The site on this fungal acyl carrier protein poses a mixed chemical problem. It is mostly helical, with exposed hydrophobic side chains set among aspartates and glutamates, so a binder that covers the nonpolar groups must also contend with charges that are costly to take out of water.

Target sequence: MFRLALRAAPRYVRPVAVPRAMAVRAYSAASLTKEDVTSRVLDVLKSFEKVDASKLAPTSEFTADLGLDSLDAVEVVMAIEEEFAIEIPDAEADAIDSVDKAIEYVIKTPEAH

Starting nanobody (VHH): EVQLLESGGGEVQPGGSLRLSCAASGFTVSSAFMSWYRQAPGKQREWVSTILPGGKTVYAESVKGRFTISRDNAKNTLYLQMSSLRAEDTAVYYCAKRKGRFPGRYSEDDFYWGQGTLVTVKP

Predicted starting complex, target first:
Amino acid sequence: MFRLALRAAPRYVRPVAVPRAMAVRAYSAASLTKEDVTSRVLDVLKSFEKVDASKLAPTSEFTADLGLDSLDAVEVVMAIEEEFAIEIPDAEADAIDSVDKAIEYVIKTPEAH
Amino acid sequence: EVQLLESGGGEVQPGGSLRLSCAASGFTVSSAFMSWYRQAPGKQREWVSTILPGGKTVYAESVKGRFTISRDNAKNTLYLQMSSLRAEDTAVYYCAKRKGRFPGRYSEDDFYWGQGTLVTVKP
């Protein structure tokens, strides 16, 4: 069973979306630091329209602090996979329900860059 | 041109089952972010379920364990199998295809929509 935060609210269709720009990032051969991973994970979260940057911190929980539902959580993990060029198995992705858990996973993943 | 045509709605008793279909054209269902939404009278359109291009499925909490989203790639058709239906499931059900690939984009104009099919669960 896909496990996400318990307080998922019904998702309603929103008014016309504001377009967002994504910066193109050049990959480096340098090893990942916790600081670099933290900054990049927070930038992924900032790209979500629903996320209030003032509530975003390394300790933020996806549902309780950021108001993300189960679909949002799946898409956050997918965006992290793309950002760090990794694949996260579904069972492990289901456990990633906060910013710090995402950071921890990336740091422990050898192929992340 | 993207087209989505829902069918399979109808009247059903509480506890009953229905299968909704969405015949798609103009794109390949298996390569798309496909969703079901529903709209009850006087309410906003509500997300029900999504199947992602890789086949991962996600459900709203209110339908988890009762509804199953699936697709038939040979028929280019999206399905929603509904069981254990309740009065609160009464709504017009819409098939939706997301236009882009950007995560977190769920506004009305981020999707192509079908015309809807009515599901009525009798009290």

Residues are numbered sequentially along each chain, not by an antibody scheme. None of these binders has been made or assayed, and all structures and outcomes are predictions.

At the start, the binder's F33, W47, T50 and V58 gather around target L71, while its CDR3 loop engages target E75. Each trial makes one substitution in the parent sequence, meaning the best design so far.

## Trial 1: R98->F

Binder R98, in CDR3, forms a salt bridge with target E75. With phenylalanine in its place, predicted affinity falls. The variant has no reliable pose, but a likely cost is that the carboxylate loses a positive partner.

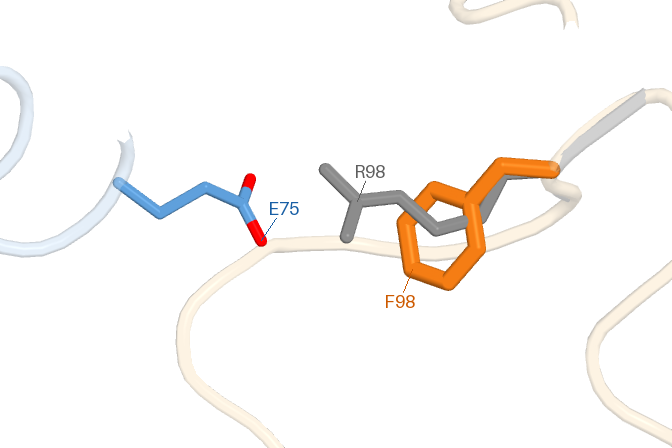
R98->F overlaid on the earlier pose near target E75, with the old side chain gray, the new one orange and target residues blue. Each close-up shows one of several predicted models, with close polar atoms joined by dashes; some don't hold up in repeat predictions, and the text doesn't count them.

## Trial 2: R105->G

Glycine replaces a CDR3 arginine that only grazes target E49. The substitution is predicted to be deleterious. No dependable structure emerges, and so faint a contact explains little, though losing positive charge near an acidic surface may matter.

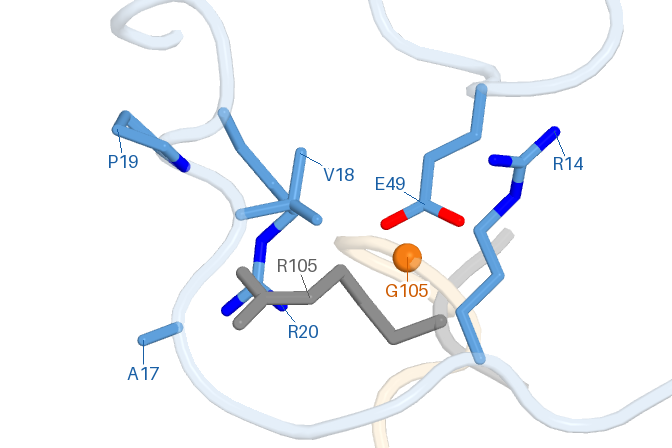
R105->G, with target residues including E49 and R20.

## Trial 3: Y106->R

Binder Y106, in CDR3, lies against target L71 and E75 and hydrogen-bonds to the latter. Predicted affinity rises with arginine, and R106 enters the parent sequence.

The arginine still touches L71 and adds salt bridges to target D69 and D72, which probably outweigh its closeness to the like-charged target K50. The pose also shifts: binder F33 trades target L71 for M78, and binder P103 reaches target A79. Binder V58 leaves target V74, and binder Y59 loses its backbone hydrogen bond to target S70.

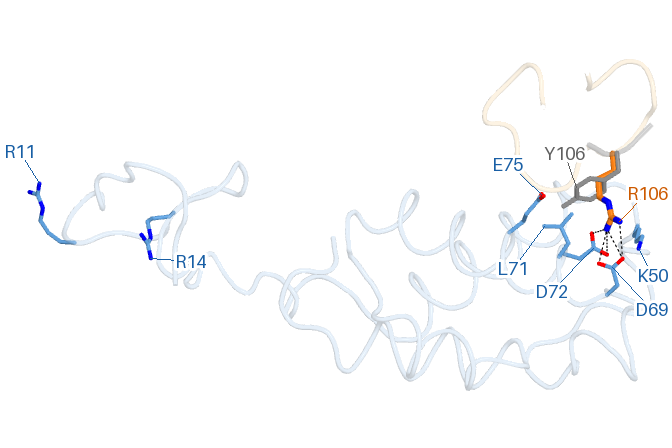
Y106->R among target K50, D69, L71, D72 and E75.

## Trial 4: V58->N

Asparagine replaces a CDR2 valine that now rests on target S70. Predicted affinity falls sharply. The complex cannot be modelled with confidence, but an amide plausibly pays a desolvation penalty where a small nonpolar group sits comfortably.

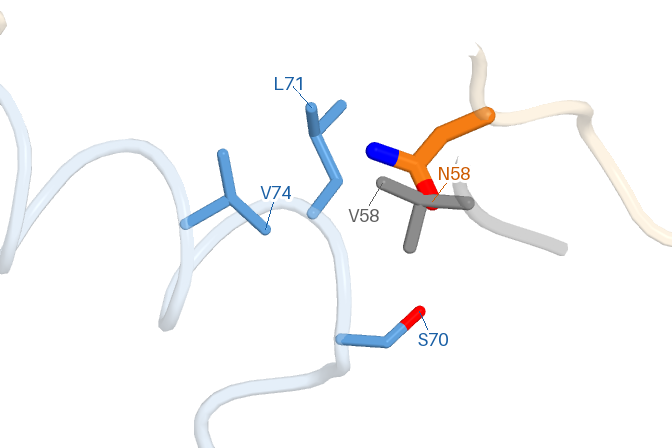
V58->N beside target S70, L71 and V74.

## Trial 5: R106->F

Binder R106, which pairs with target D69 and D72 and touches L71, becomes phenylalanine. This is predicted to be deleterious. The pose is uncertain, and although a ring might cover the leucine, it offers no charge to the aspartates.

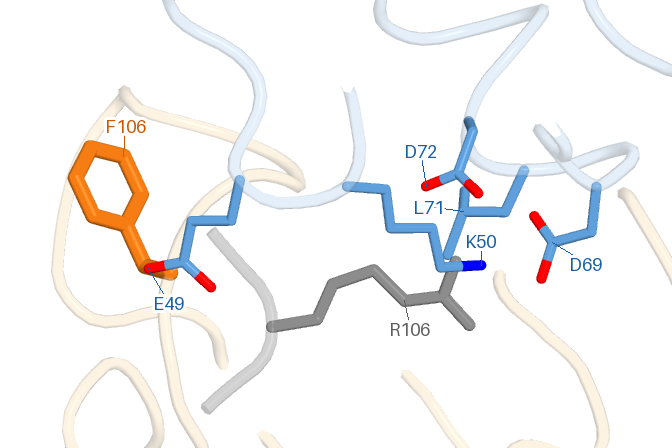
R106->F overlaid on the earlier pose, near target D69, L71 and D72.

## Trial 6: R106->K

Lysine keeps the positive charge that faces target D69 and D72. Predicted affinity falls, and no trustworthy pose results. Charge alone seems insufficient, perhaps because arginine's broad guanidinium group can span neighboring carboxylates better than a single amine.

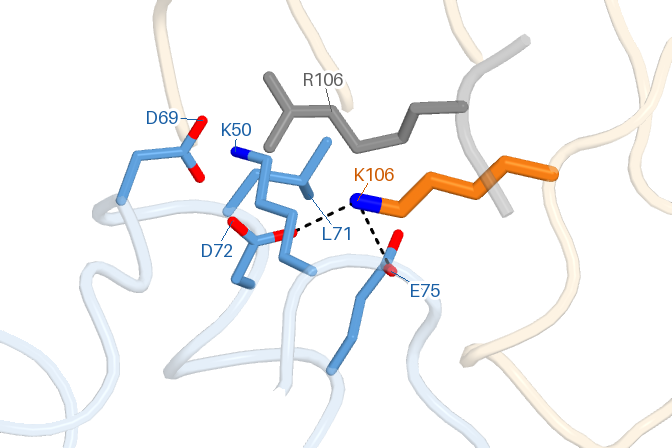
R106->K with target K50, D69, L71, D72 and E75.

## Trial 7: R106->L

Leucine puts an aliphatic group where arginine meets target D69, L71 and D72. The prediction is again deleterious. L106 merely brushes target E75, and in the shifted pose binder V58 leaves target S70 and binder G104 loses its hydrogen bond to E75. Losing the salt bridges apparently unsettles other contacts too.

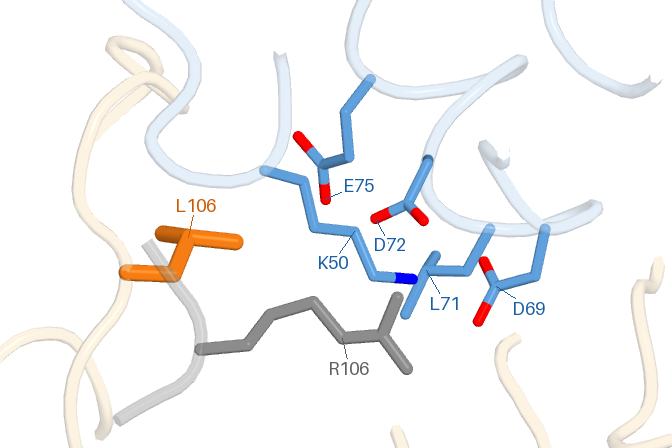
R106->L near target D69, L71, D72 and E75.

## Trial 8: G104->I

Binder G104, in CDR3, hydrogen-bonds to target E75 through its backbone. When it becomes isoleucine, predicted affinity falls. There is no firm pose to inspect, but a branched side chain may keep the backbone from approaching so closely.

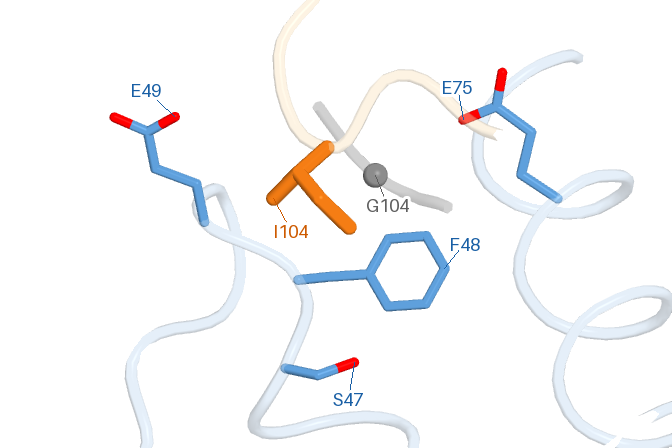
G104->I with target S47, F48, E49 and E75.

## Trial 9: L52->Y

Tyrosine replaces the CDR2 leucine that sits against target V74 and M78. The substitution is predicted to be strongly deleterious. The binder's placement becomes uncertain, possibly because the longer, polar-tipped ring does not fit this hydrophobic patch.

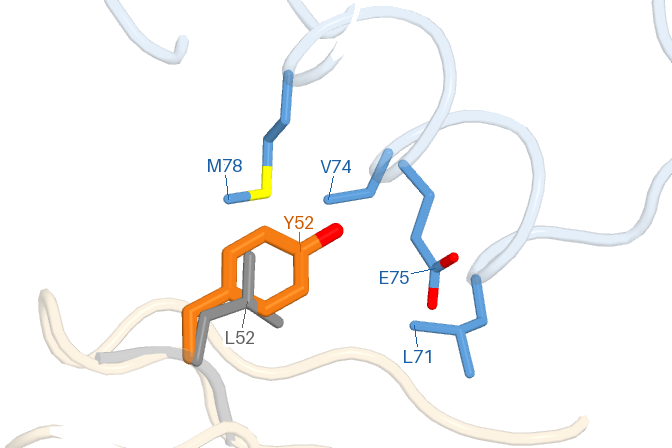
L52->Y overlaid on the earlier pose, with target L71, V74, E75 and M78.

## Trial 10: F102->R

Binder F102, in CDR3, makes no lasting contact with the target. With arginine there, predicted affinity rises, and the parent sequence takes on R102. The new side chain only skims target E75, so direct contacts do not explain the gain. Longer-range attraction to the acidic surface is one possibility.

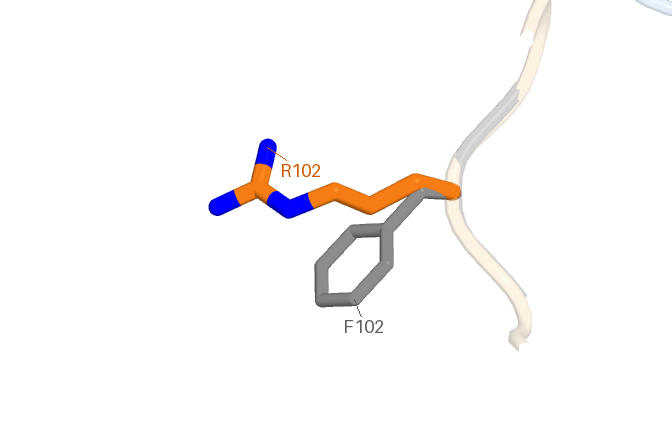
F102->R, with no target residue near enough to be drawn.

## Trial 11: P103->G

Glycine replaces the CDR3 proline nestled against target F48 and A79. Predicted affinity falls. G103 has only a glancing contact with target E75, and binder F33 no longer touches that glutamate. Removing the ring probably sacrifices both nonpolar contact and loop rigidity.

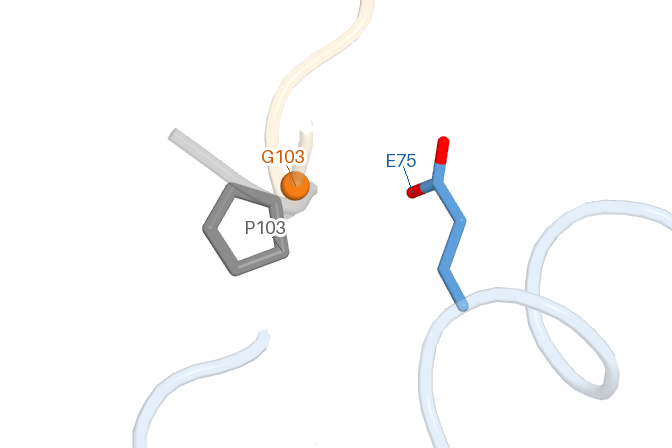
P103->G near target E75, with the earlier binder overlaid on the new pose.

## Trial 12: L52->G

Binder L52, here touching target M78, loses its side chain. Predicted affinity falls steeply, and the variant finds no convincing pose. Together with the tyrosine result, this suggests a need for a medium-sized hydrophobic group.

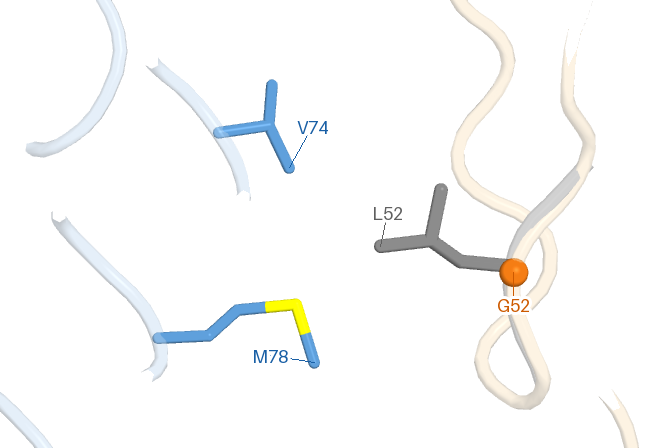
L52->G overlaid on the earlier pose, beside target V74 and M78.

## Trial 13: D110->N

Binder D110, a CDR3 residue without a consistent target contact, becomes its neutral amide counterpart. The substitution is predicted to be beneficial and joins the parent sequence.

N110 hydrogen-bonds to target E49, and the backbones of binder G104 and target E49 now bond as well. Binder W47 and V58 gain contacts with target S70 and V74, respectively. Removing a negative charge probably lets CDR3 settle nearer the glutamate.

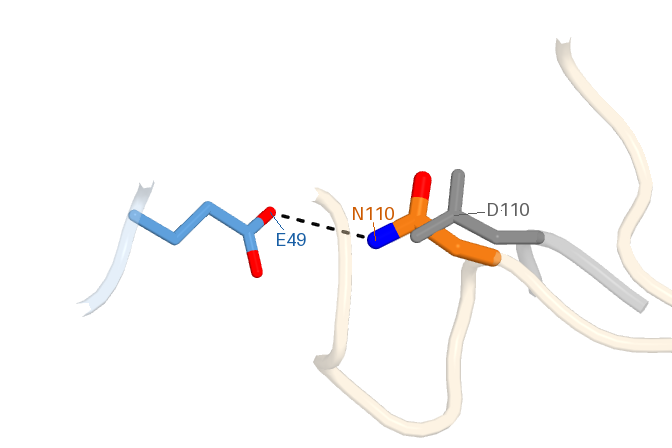
D110->N with target E49.

## Trial 14: R105->N

Asparagine replaces binder R105, which now lies along target E49 and forms a salt bridge with it. Predicted affinity falls by a wide margin. N105 holds no persistent contact, and the losses extend to binder F33 on target E75, binder W47 on target S70, and the salt bridge from binder K56 to target D90. Like glycine, asparagine presumably lacks the reach and charge needed here.

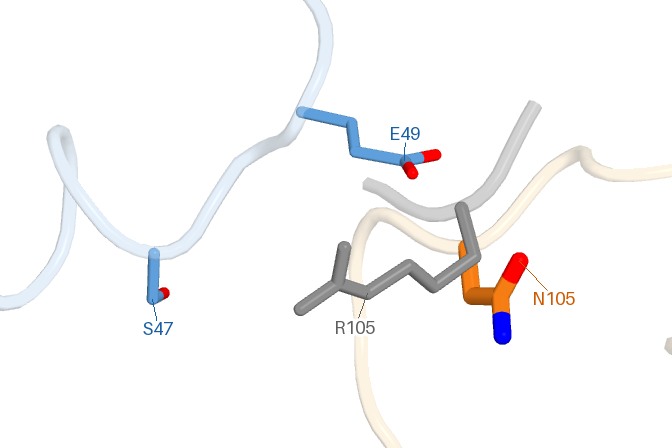
R105->N near target S47 and E49.

## Trial 15: P103->Y

The binder's proline on target F48 and A79 becomes tyrosine. This is predicted to be neutral, so the parent sequence keeps proline. Y103 retains both contacts, adds target E75 and M78, and hydrogen-bonds to target E82. The extra contacts may only compensate for the lost rigidity, which glycine had no means to offset.

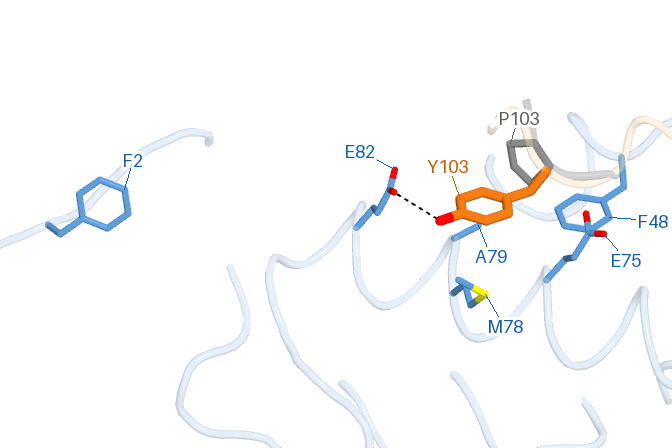
P103->Y among target F48, E75, M78, A79 and E82.

## Trial 16: R98->L

Leucine replaces the binder arginine paired with target E75. The effect is predicted to be strongly deleterious. L98 makes no stable contact, and although binder P103 picks up E75, CDR2 loosens: its L52 leaves target M78, and its K56 leaves target V74 and D90. Since phenylalanine also fares poorly, the salt bridge probably helps position the whole binder.

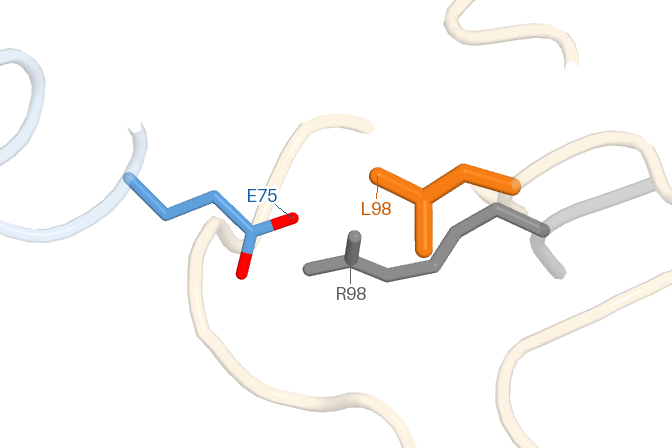
R98->L with target E75.

## Trial 17: R101->W

Binder R101, in CDR3, has no regular partner on the target. Predicted affinity rises with tryptophan, which is carried into the parent sequence. W101 lies across target E75, M78 and E82 and hydrogen-bonds to E82. An indole offers both a broad nonpolar face and an NH donor, which seems to outweigh the loss of binder F33's contact with E75 and binder N110's bond to target E49.

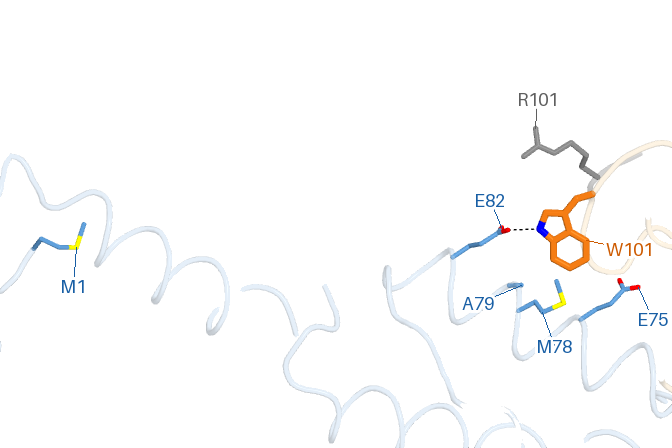
R101->W with target E75, M78, A79 and E82.

## Trial 18: G104->Y

Tyrosine replaces binder G104, whose backbone now bonds to both target E49 and E75. Predicted affinity falls markedly. Y104 touches target F48 and E75, but the backbone bonds disappear, binder W101 loses its packing against target E75 and E82, and binder P103 leaves F48. As with isoleucine, bulk here likely pushes the loop out of place.

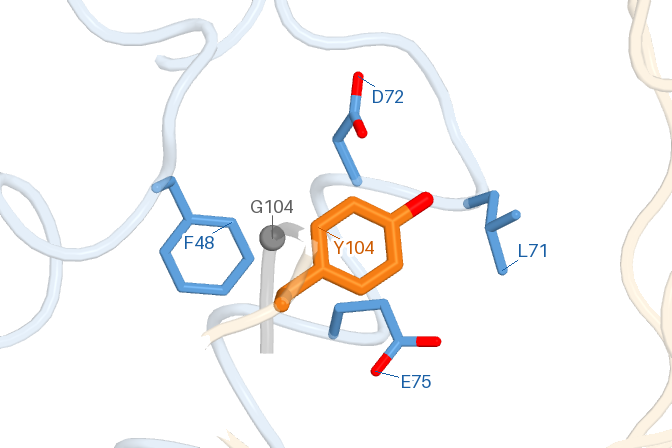
G104->Y among target F48, L71, D72 and E75.

## Trial 19: K56->R

Binder K56, in CDR2, forms salt bridges with target D90 and D94. Arginine leaves predicted affinity essentially unchanged, and lysine stays. R56 keeps both bridges and also leans on target V74 and D90. In contrast to binder position 106, either positive side chain appears to serve.

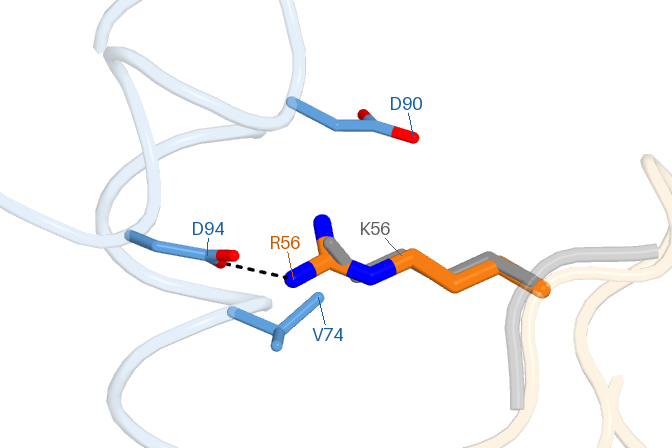
K56->R beside target V74, D90 and D94.

## The final design and what the target favors

The best design combines Y106->R, F102->R, D110->N and R101->W. Its predicted affinity is far above that of the start, and its interface is modelled with confidence.

Final sequence: EVQLLESGGGEVQPGGSLRLSCAASGFTVSSAFMSWYRQAPGKQREWVSTILPGGKTVYAESVKGRFTISRDNAKNTLYLQMSSLRAEDTAVYYCAKRKGWRPGRRSEDNFYWGQGTLVTVKP

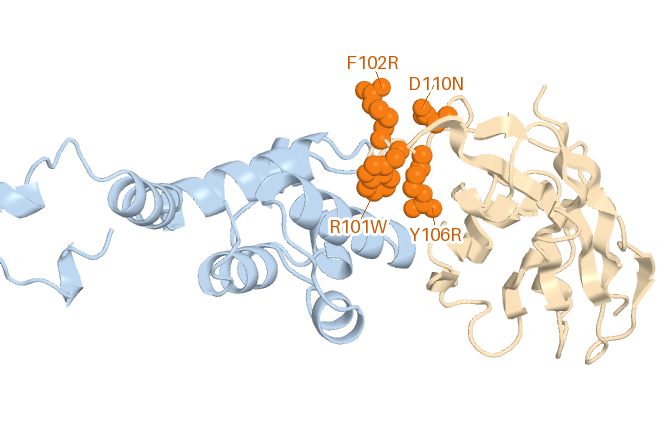
The final complex, with the target pale blue, the binder pale orange and side chains that differ from the start as orange spheres.

The predictions favor positive side chains facing the target's carboxylates: binder R98 at target E75, R106 at target D69 and D72, R105 beside target E49, and lysine or arginine at position 56 for target D90 and D94. Among these charges, they favor well-fitted hydrophobic groups. Binder W47, T50 and V58 surround target L71, while binder F33, L52 and W101 cover target M78. In CDR3, they prefer proline or tyrosine at 103, glycine at 104 for close backbone hydrogen bonding, arginine at 102 and neutral asparagine over aspartate at 110.

The predictions argue against replacing the binder's arginines at 98, 105 or 106, even with lysine in the last case. They also disfavor an amide at 58, a much larger or smaller residue at 52, glycine at 103 and bulk at 104.